A lysine on a helix, just a few residues from the start of the chain, offered a binder two things at once: a long, greasy stem and a positively charged tip. It belonged to our target, a PepSY domain-containing protein from Alphaproteobacteria, and the binder facing it was a nanobody. Every structure and outcome here was computed, with no experiment behind it.

Here was the target: MDVDKAIALVSAAGIELTDRRRNGNDDGWSLSFSNGAALEVGDDGKVSASGKGAEAVASLLGLQAKPAGG

And here was the starting nanobody: QVQLVESGGGLVQAGGSLRLSCAASGSTFDVPISGWYRQAPGKERELVAAINIVGFTAYADSVKGRFTISRDNAKNTVYLQMNSLKPEDTAVYYCNFDGLDLGTDDNPEYSYWGKGTPVTVSS

The predicted pose of the binder on its target:
């Protein structure tokens, strides 16, 4: 999935992007959103959602969310 | 093998309208997210519009109010209605379908791209 498409759909739902960074392995993007969600978007197109708001973001993108850490 | 077939491009005068279609052929699968991108000569490819499986949409600022993305899930087809076309909209338009492999524990993404359909808007 393209990172710009992910940002566009999430932003259109009123969930604002708060940070966009290359990840620590420099093999994808780490995105943070105003509802506490995080997305990892790999350069290979693999996507995962995590954090407190992950379920809302995952639903917009058709992903299976991972639960927020404890 | 899935192939995406775009249609509806061509030459149009500024202020005119075109409707692009993108149909998946070869097999049926659930496509949670679709989009249209465009690339003008010498420029990077840019997102134009996106739509998810329930019909929620997003648009590039440059096309808001003029372009409408829609989908027909029964036909596995995505449309881009382009109104009030400007010469700056001239580009090759690509459709994109992002699907999931339903047989895995992760959300592996399969990304399919069309071959592109050229759109030329003359003044």
């Amino acid at each position: 999935m393209d990172v710009d498409k992910a940002i566009a759909l999430v932003s259109a739902a009123g969930i604002e992007l708060t940070d966009r960074r290359r990840n620590g392995n420099d093999d994808g993007w780490s995105l943070s959103f105003s509802n506490g969600a995080a997305l990892e978007v790999g350069d290979d197109g693999k996507v995962s959602a995590s954090g407190k708001g992950a379920e809302a973001v995952a639903s917009l993108l058709g992903l299976q969310a991972k639960p927020a850490g404890g | 093998q899935v192939q995406l077939v775009e249609s509806g491009g061509g030459l149009v005068q500024a202020g005119g309208s075109l409707r692009l279609s993108c149909a998946a052929s070869g097999s049926t699968f659930d496509v949670p997210i679709s989009g249209w991108y465009r690339q003008a000569p010498g420029k990077e490819r840019e997102l134009v519009a996106a739509i998810n499986i329930v019909g929620f949409t997003a648009y590039a600022d440059s096309v808001k109010g003029r372009f409408t993305i829609s989908r027909d899930n029964a036909k596995n087809t995505v449309y881009l209605q382009m109104n009030s076309l400007k010469p700056e909209d001239t580009a090759v338009y690509y459709c994109n379908f992002d699907g999931l492999d339903l047989g895995t524990d992760d959300n592996p993404e399969y990304s399919y791209w069309g071959k592109g359909t050229p759109v030329t808007v003359s003044s």

I have numbered each chain sequentially, without an antibody scheme, so that lysine was K5. In the starting model, the binder's CDR3 met it with a hydrogen bond from N96 and a salt bridge from D98, while I33, L47 and A50 leaned against it. From CDR2, F56 and A58 covered the target's helix around L9, and N52 hydrogen-bonded to the backbone of target L60. Framework residue Y37 hydrogen-bonded to target D2. A script made swaps in the binder, always on the best sequence so far, which I'll call the working design.

Round one combined P32I, S34G, I51S and N52L. All told, this variant was predicted to bind more weakly, and it was dropped. It could not be placed on the target with confidence, so we had only the old contacts to go on. Leucine could not have supplied N52's side-chain hydrogen bond to target L60, whereas the other three positions had only grazed the target. That made N52L a suspect, though any of the four might have contributed.

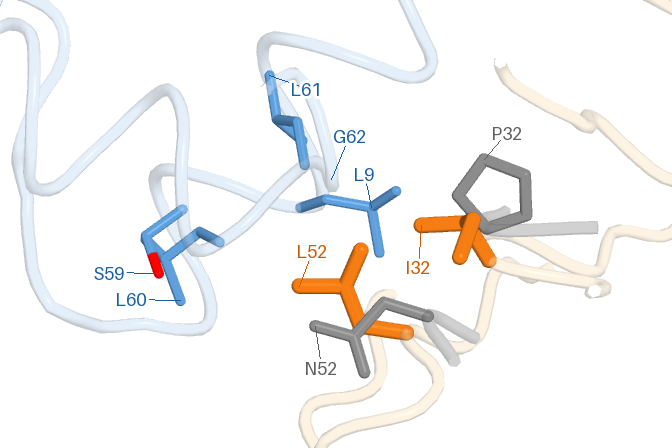
N52L and P32I near target L9, L60, L61 and G62, with old side chains in gray, new ones in orange and target residues in blue. The close-ups each come from a single predicted structure, whose polar contacts are dashed; the text goes by what most predictions agree on, which may be fewer bonds.

Round two was D98V alone, and the prediction was strongly unfavorable. The aspartate had rested against target M1 and formed the salt bridge with K5. With valine, no reliable complex emerged. The likely lesson was that a lysine enclosed by an interface needed a countercharge, which a hydrocarbon could not provide. D98 stayed.

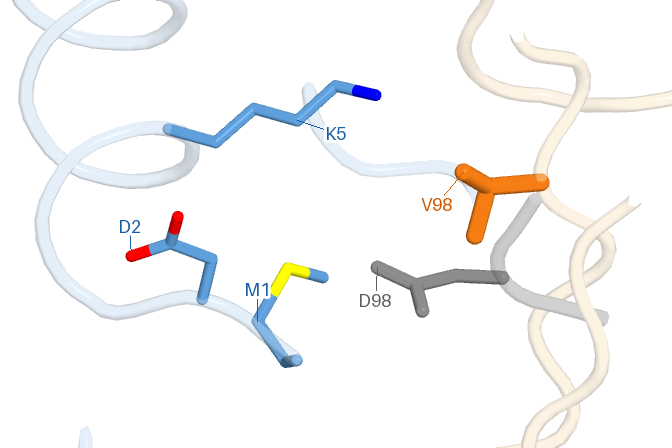
D98V beside target M1, D2 and K5.

Round three brought I33T, G35D, A58E and N96Q. Modelled with the target, this variant was seemingly a far weaker binder, and it found no convincing position. The binder's I33 had nestled among target M1, K5, L9 and L61, and A58 had lain against target A8 and L9. Polar replacements may have suited those largely greasy surroundings poorly, and the longer glutamine may have misplaced the hydrogen bond to K5. The effects could not be separated, and the starting design stood.

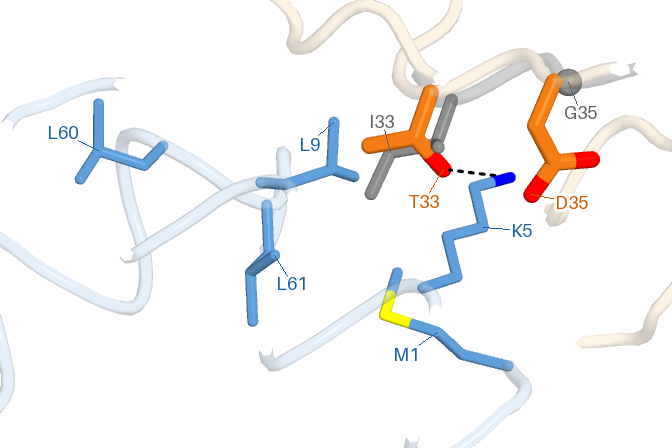
I33T and G35D with target M1, K5, L9 and L61.

Round four paired P32A with E109L, and the pair was computed to be favorable for binding. Alanine only brushed target L61 and G62, as proline had. But where the glutamate had reached just M1 on the target, leucine also lay against V47 and L63. A hydrophobic side chain finding a hydrophobic patch was a plausible explanation, although neither swap was tested alone. Both entered the working design.

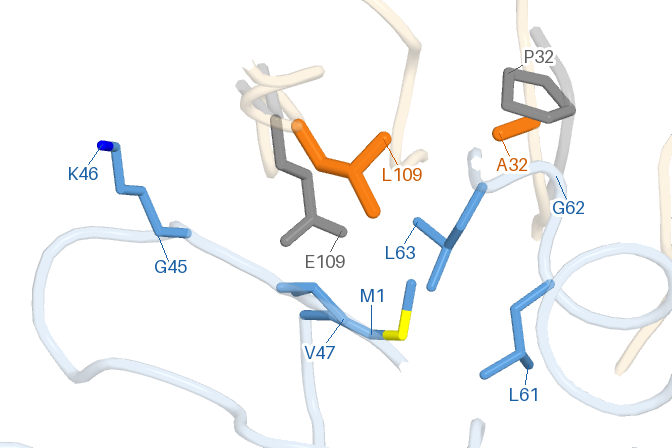
E109L and P32A with target M1, V47, L61, G62 and L63.

In round five's variant, A32V with D106T, the predicted interaction with the target was essentially preserved. Valine settled more closely against target G62, while threonine gave up the aspartate's glancing contact with target K46 and K66. The binder's L109 also slipped off target M1. Small gains and losses may have cancelled, and neither swap was kept.

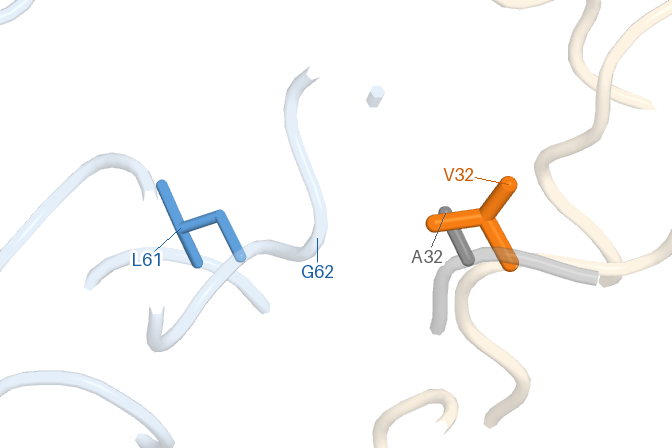
A32V next to target L61 and G62.

Round six tried I33Y and A58T. The modelling suggested that these, versus the working design, loosened binding greatly, and it yielded no trustworthy arrangement of the two proteins. Tyrosine may have been too bulky for the isoleucine's niche between target M1, K5, L9 and L61, or threonine may have sat badly against target A8 and L9. Both were discarded.

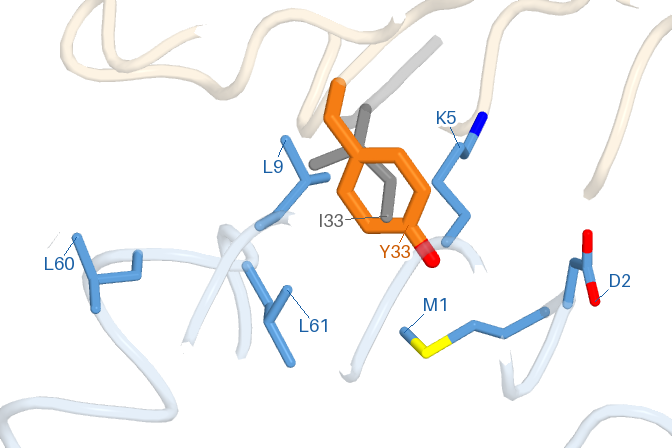
I33Y among target M1, K5, L9 and L61.

Round seven was G35A. All told, this variant was expected to bind about as well as the working design. Glycine had scarcely reached target K5, and the added methyl group now rested against it. So there was apparently room for a small side chain, but an extra contact did not automatically bring a benefit. Glycine remained.

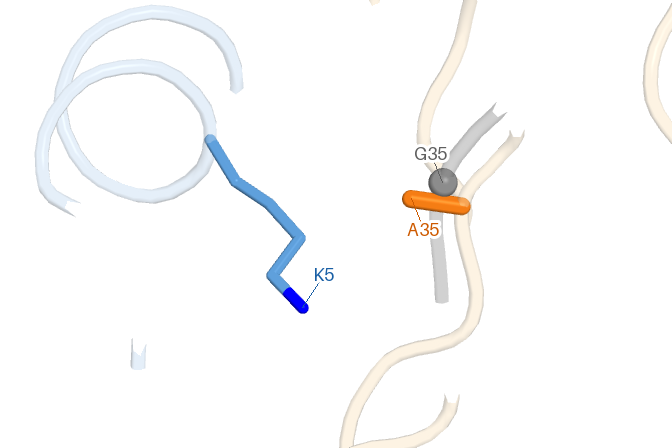
G35A beside target K5.

For round eight, A58Y with D106A, the computed verdict was unfavorable. The binder's A58 had sat against target A8 and L9; tyrosine touched A8 and A12 instead. Meanwhile, alanine at 106 lost the faint contact with target K46 and K66. Since threonine had lost that too without an overall penalty, I suspected the large ring, which no longer engaged L9, but the pairing left this open. Neither was adopted.

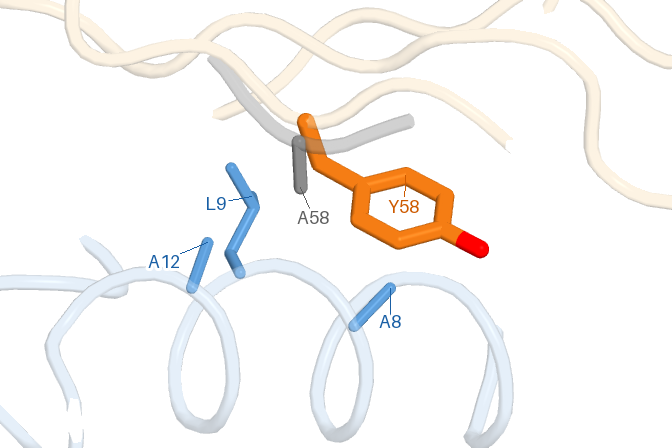
A58Y alongside target A8, L9 and A12.

In round nine, P108Y was predicted to be favorable for binding. Proline had made no lasting contact, whereas tyrosine lay against target K46, and aromatic rings generally pair well with lysine side chains. Other parts of CDR3 responded too. The backbone of T104 hydrogen-bonded to target Q64, and N107 formed a backbone-to-backbone hydrogen bond with target V47 while touching L63. Removing the rigid proline may have let the loop settle along the target's strand. Y108 joined the working design.

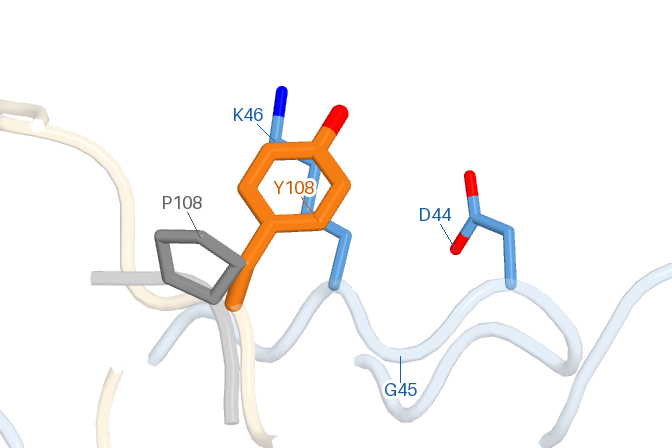
P108Y near target D44, G45 and K46.

In round ten's variant, I33W, the modelled interaction was severely weakened. Isoleucine had fitted among target M1, K5, L9 and L61; with tryptophan, the nanobody had no dependable placement at all. This time position 33 had changed alone, and the result suggested that being hydrophobic was not enough, because the niche also limited size. The swap was rejected.

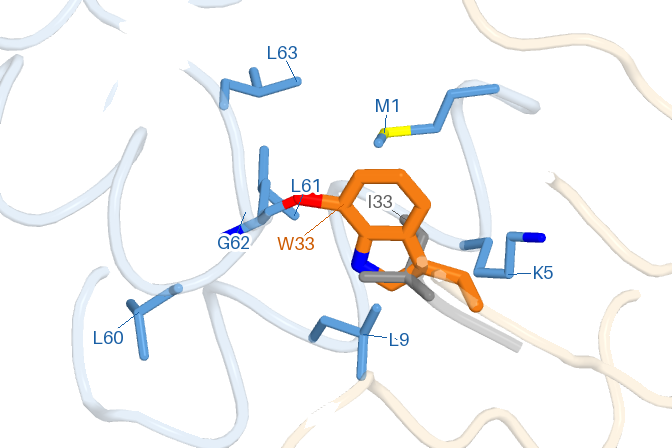
I33W with target M1, K5, L9, L60 and L61.

Round eleven was D105S, and the modelled complex suggested no real change in binding versus the working design. Aspartate and serine both merely skimmed target Q64 and K66. Compare that with D98: an acid loosely near a lysine seemed to matter far less than one held in a salt bridge. D105 stayed.

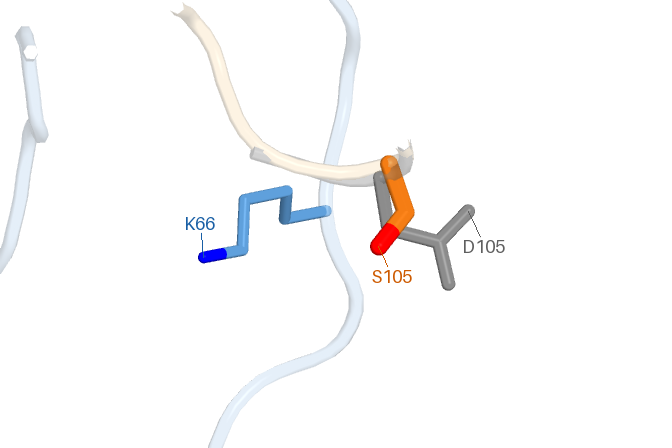
D105S near target K66.

Round twelve combined I33L, S34Q, V54R and F56L. All told, this variant was predicted to bind more strongly. Leucine at 33, the same size as isoleucine, kept the same target neighbors, and glutamine at 34 only grazed K5, as serine had. Arginine at 54 hydrogen-bonded to target S59, where valine had had no regular partner. At 56, phenylalanine's contacts with target A13 and L60 gave way to leucine's with A12 and A13.

Elsewhere in the binder, N52 came against target L9 and S111 hydrogen-bonded to the backbone of target M1, although T104 lost its bond to Q64. No single swap could claim the gain, and all four were carried forward.

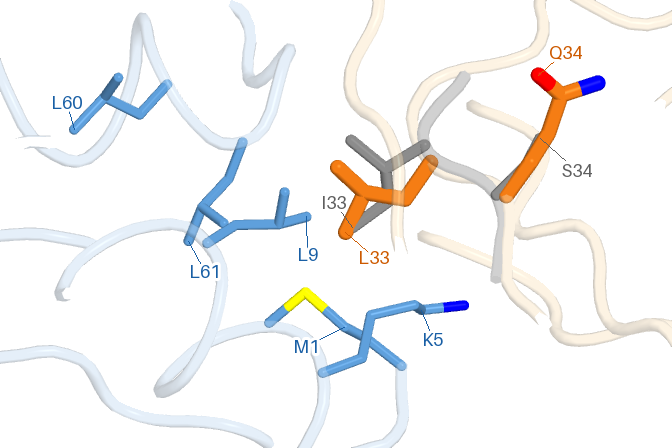
I33L and S34Q with target M1, K5, L9 and L61.

Round thirteen was I53N, and the prediction was favorable. Isoleucine had not consistently touched the target, and asparagine came only fleetingly against its S59 and G62. Those contacts did not really explain the improvement; perhaps a polar side chain simply suited the rim of the interface. N53 went into the working design.

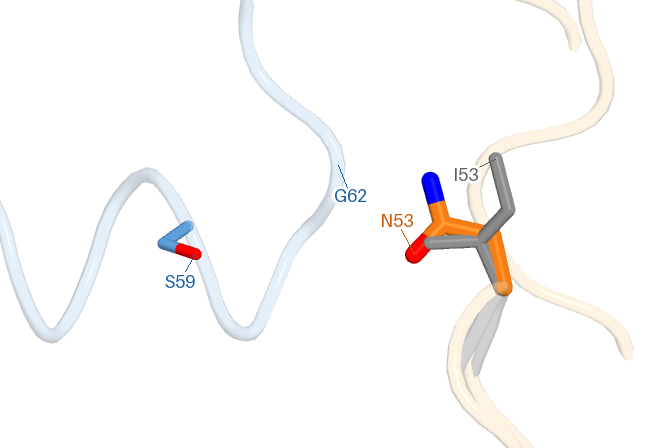
I53N near target S59 and G62.

Round fourteen brought A32L, T57R, Y108E and L109K. Modelled in complex, this variant appeared to be a much weaker binder. Position 32 still touched target G62 and position 57 remained marginal, but CDR3 changed considerably. Glutamate at 108 lost the tyrosine's contact with target K46. Lysine at 109 lost the leucine's packing against target V47 and L63, along with its backbone hydrogen bond to G45.

The binder's D106 also lost a salt bridge it had by then formed with target K46, and L100 left target Q64, though framework L47 gained contact with target D4. I inferred that charges were poor substitutes on this stretch, even an acid near a lysine. All four swaps were set aside.

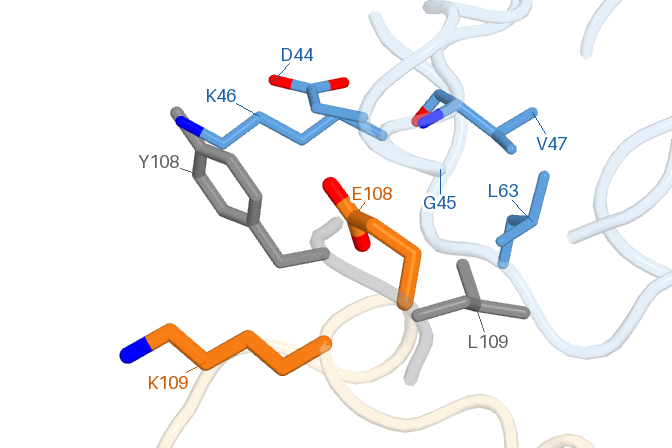
L109K and Y108E with target G45, K46, V47 and L63.

In round fifteen, D101Y with L109Y was computed to be highly unfavorable for binding. Position 101 lost only a light touch on target Q64. Tyrosine at 109 kept the leucine's contacts and added target M1, and the binder's D106 gained a salt bridge with target K66. The contacts did not account for so large a drop, and neither swap could be singled out. The working design was unchanged.

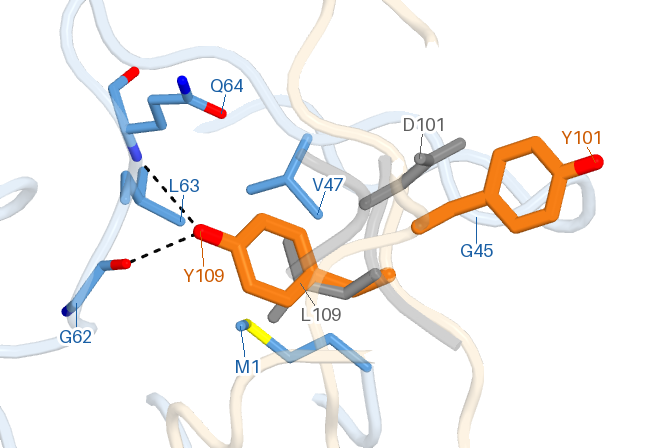
L109Y and D101Y with target M1, G45, V47, L63 and Q64.

In round sixteen's variant, L33V with N96W, the predicted interaction was greatly weakened. The shorter valine retained target M1, L9 and L61 but no longer reached K5, and tryptophan pressed against that lysine without the asparagine's hydrogen bond. Around them, the binder's Y37 and D98 gained packing against K5, while A50 lost it and N52 drew away from target L9. Surrounding the lysine with bulk apparently could not replace the earlier fit and polar partner. Neither swap was kept.

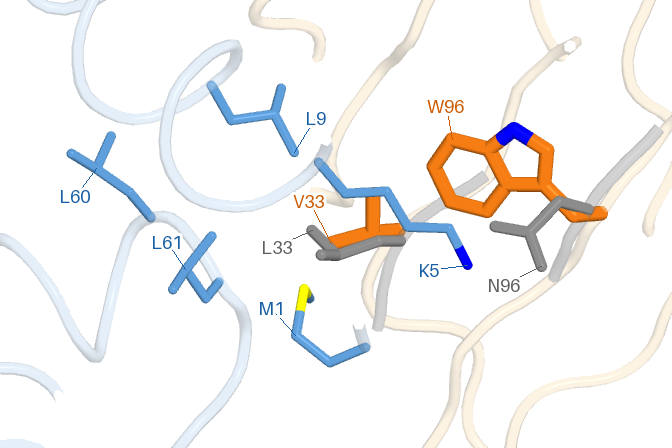
L33V and N96W around target M1, K5, L9 and L61.

The best design overall was therefore the one from round thirteen, carrying P32A, I33L, S34Q, I53N, V54R, F56L, P108Y and E109L. It was predicted to bind far better than the start, with a confidently modelled interface.

Here was its sequence: QVQLVESGGGLVQAGGSLRLSCAASGSTFDVALQGWYRQAPGKERELVAAINNRGLTAYADSVKGRFTISRDNAKNTVYLQMNSLKPEDTAVYYCNFDGLDLGTDDNYLYSYWGKGTPVTVSS

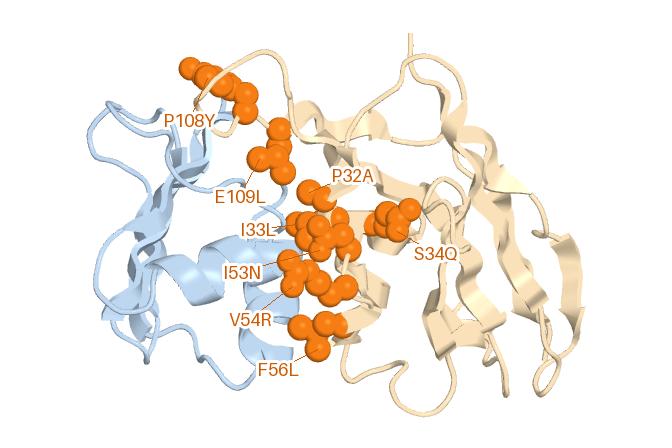
The whole final complex, with the target in pale blue, the binder in pale orange and side chains that differ from the start as orange spheres.

So what did this target want? The predictions favored a fitted home for its K5, with the binder's D98 supplying the countercharge, N96 a hydrogen bond, and L47 and A50 the walls, while Y37 held target D2 nearby. At binder position 33, they favored a medium aliphatic side chain, leucine or isoleucine. Along the target's helices, the best model kept a small alanine at 58, leucine at 56 and asparagine at 52 for the backbone of target L60.

They also favored a CDR3 lying along the target's strand, with backbone hydrogen bonds from N107 and L109, an aromatic Y108 and an acidic D106 at target K46, and the leucine at 109 against target V47 and L63. What they argued against most directly was losing the acid at 98 or putting a large ring at 33. With less certainty, because those swaps came in groups, they also discouraged replacing N52 or N96, enlarging A58, and placing charges at 108 and 109.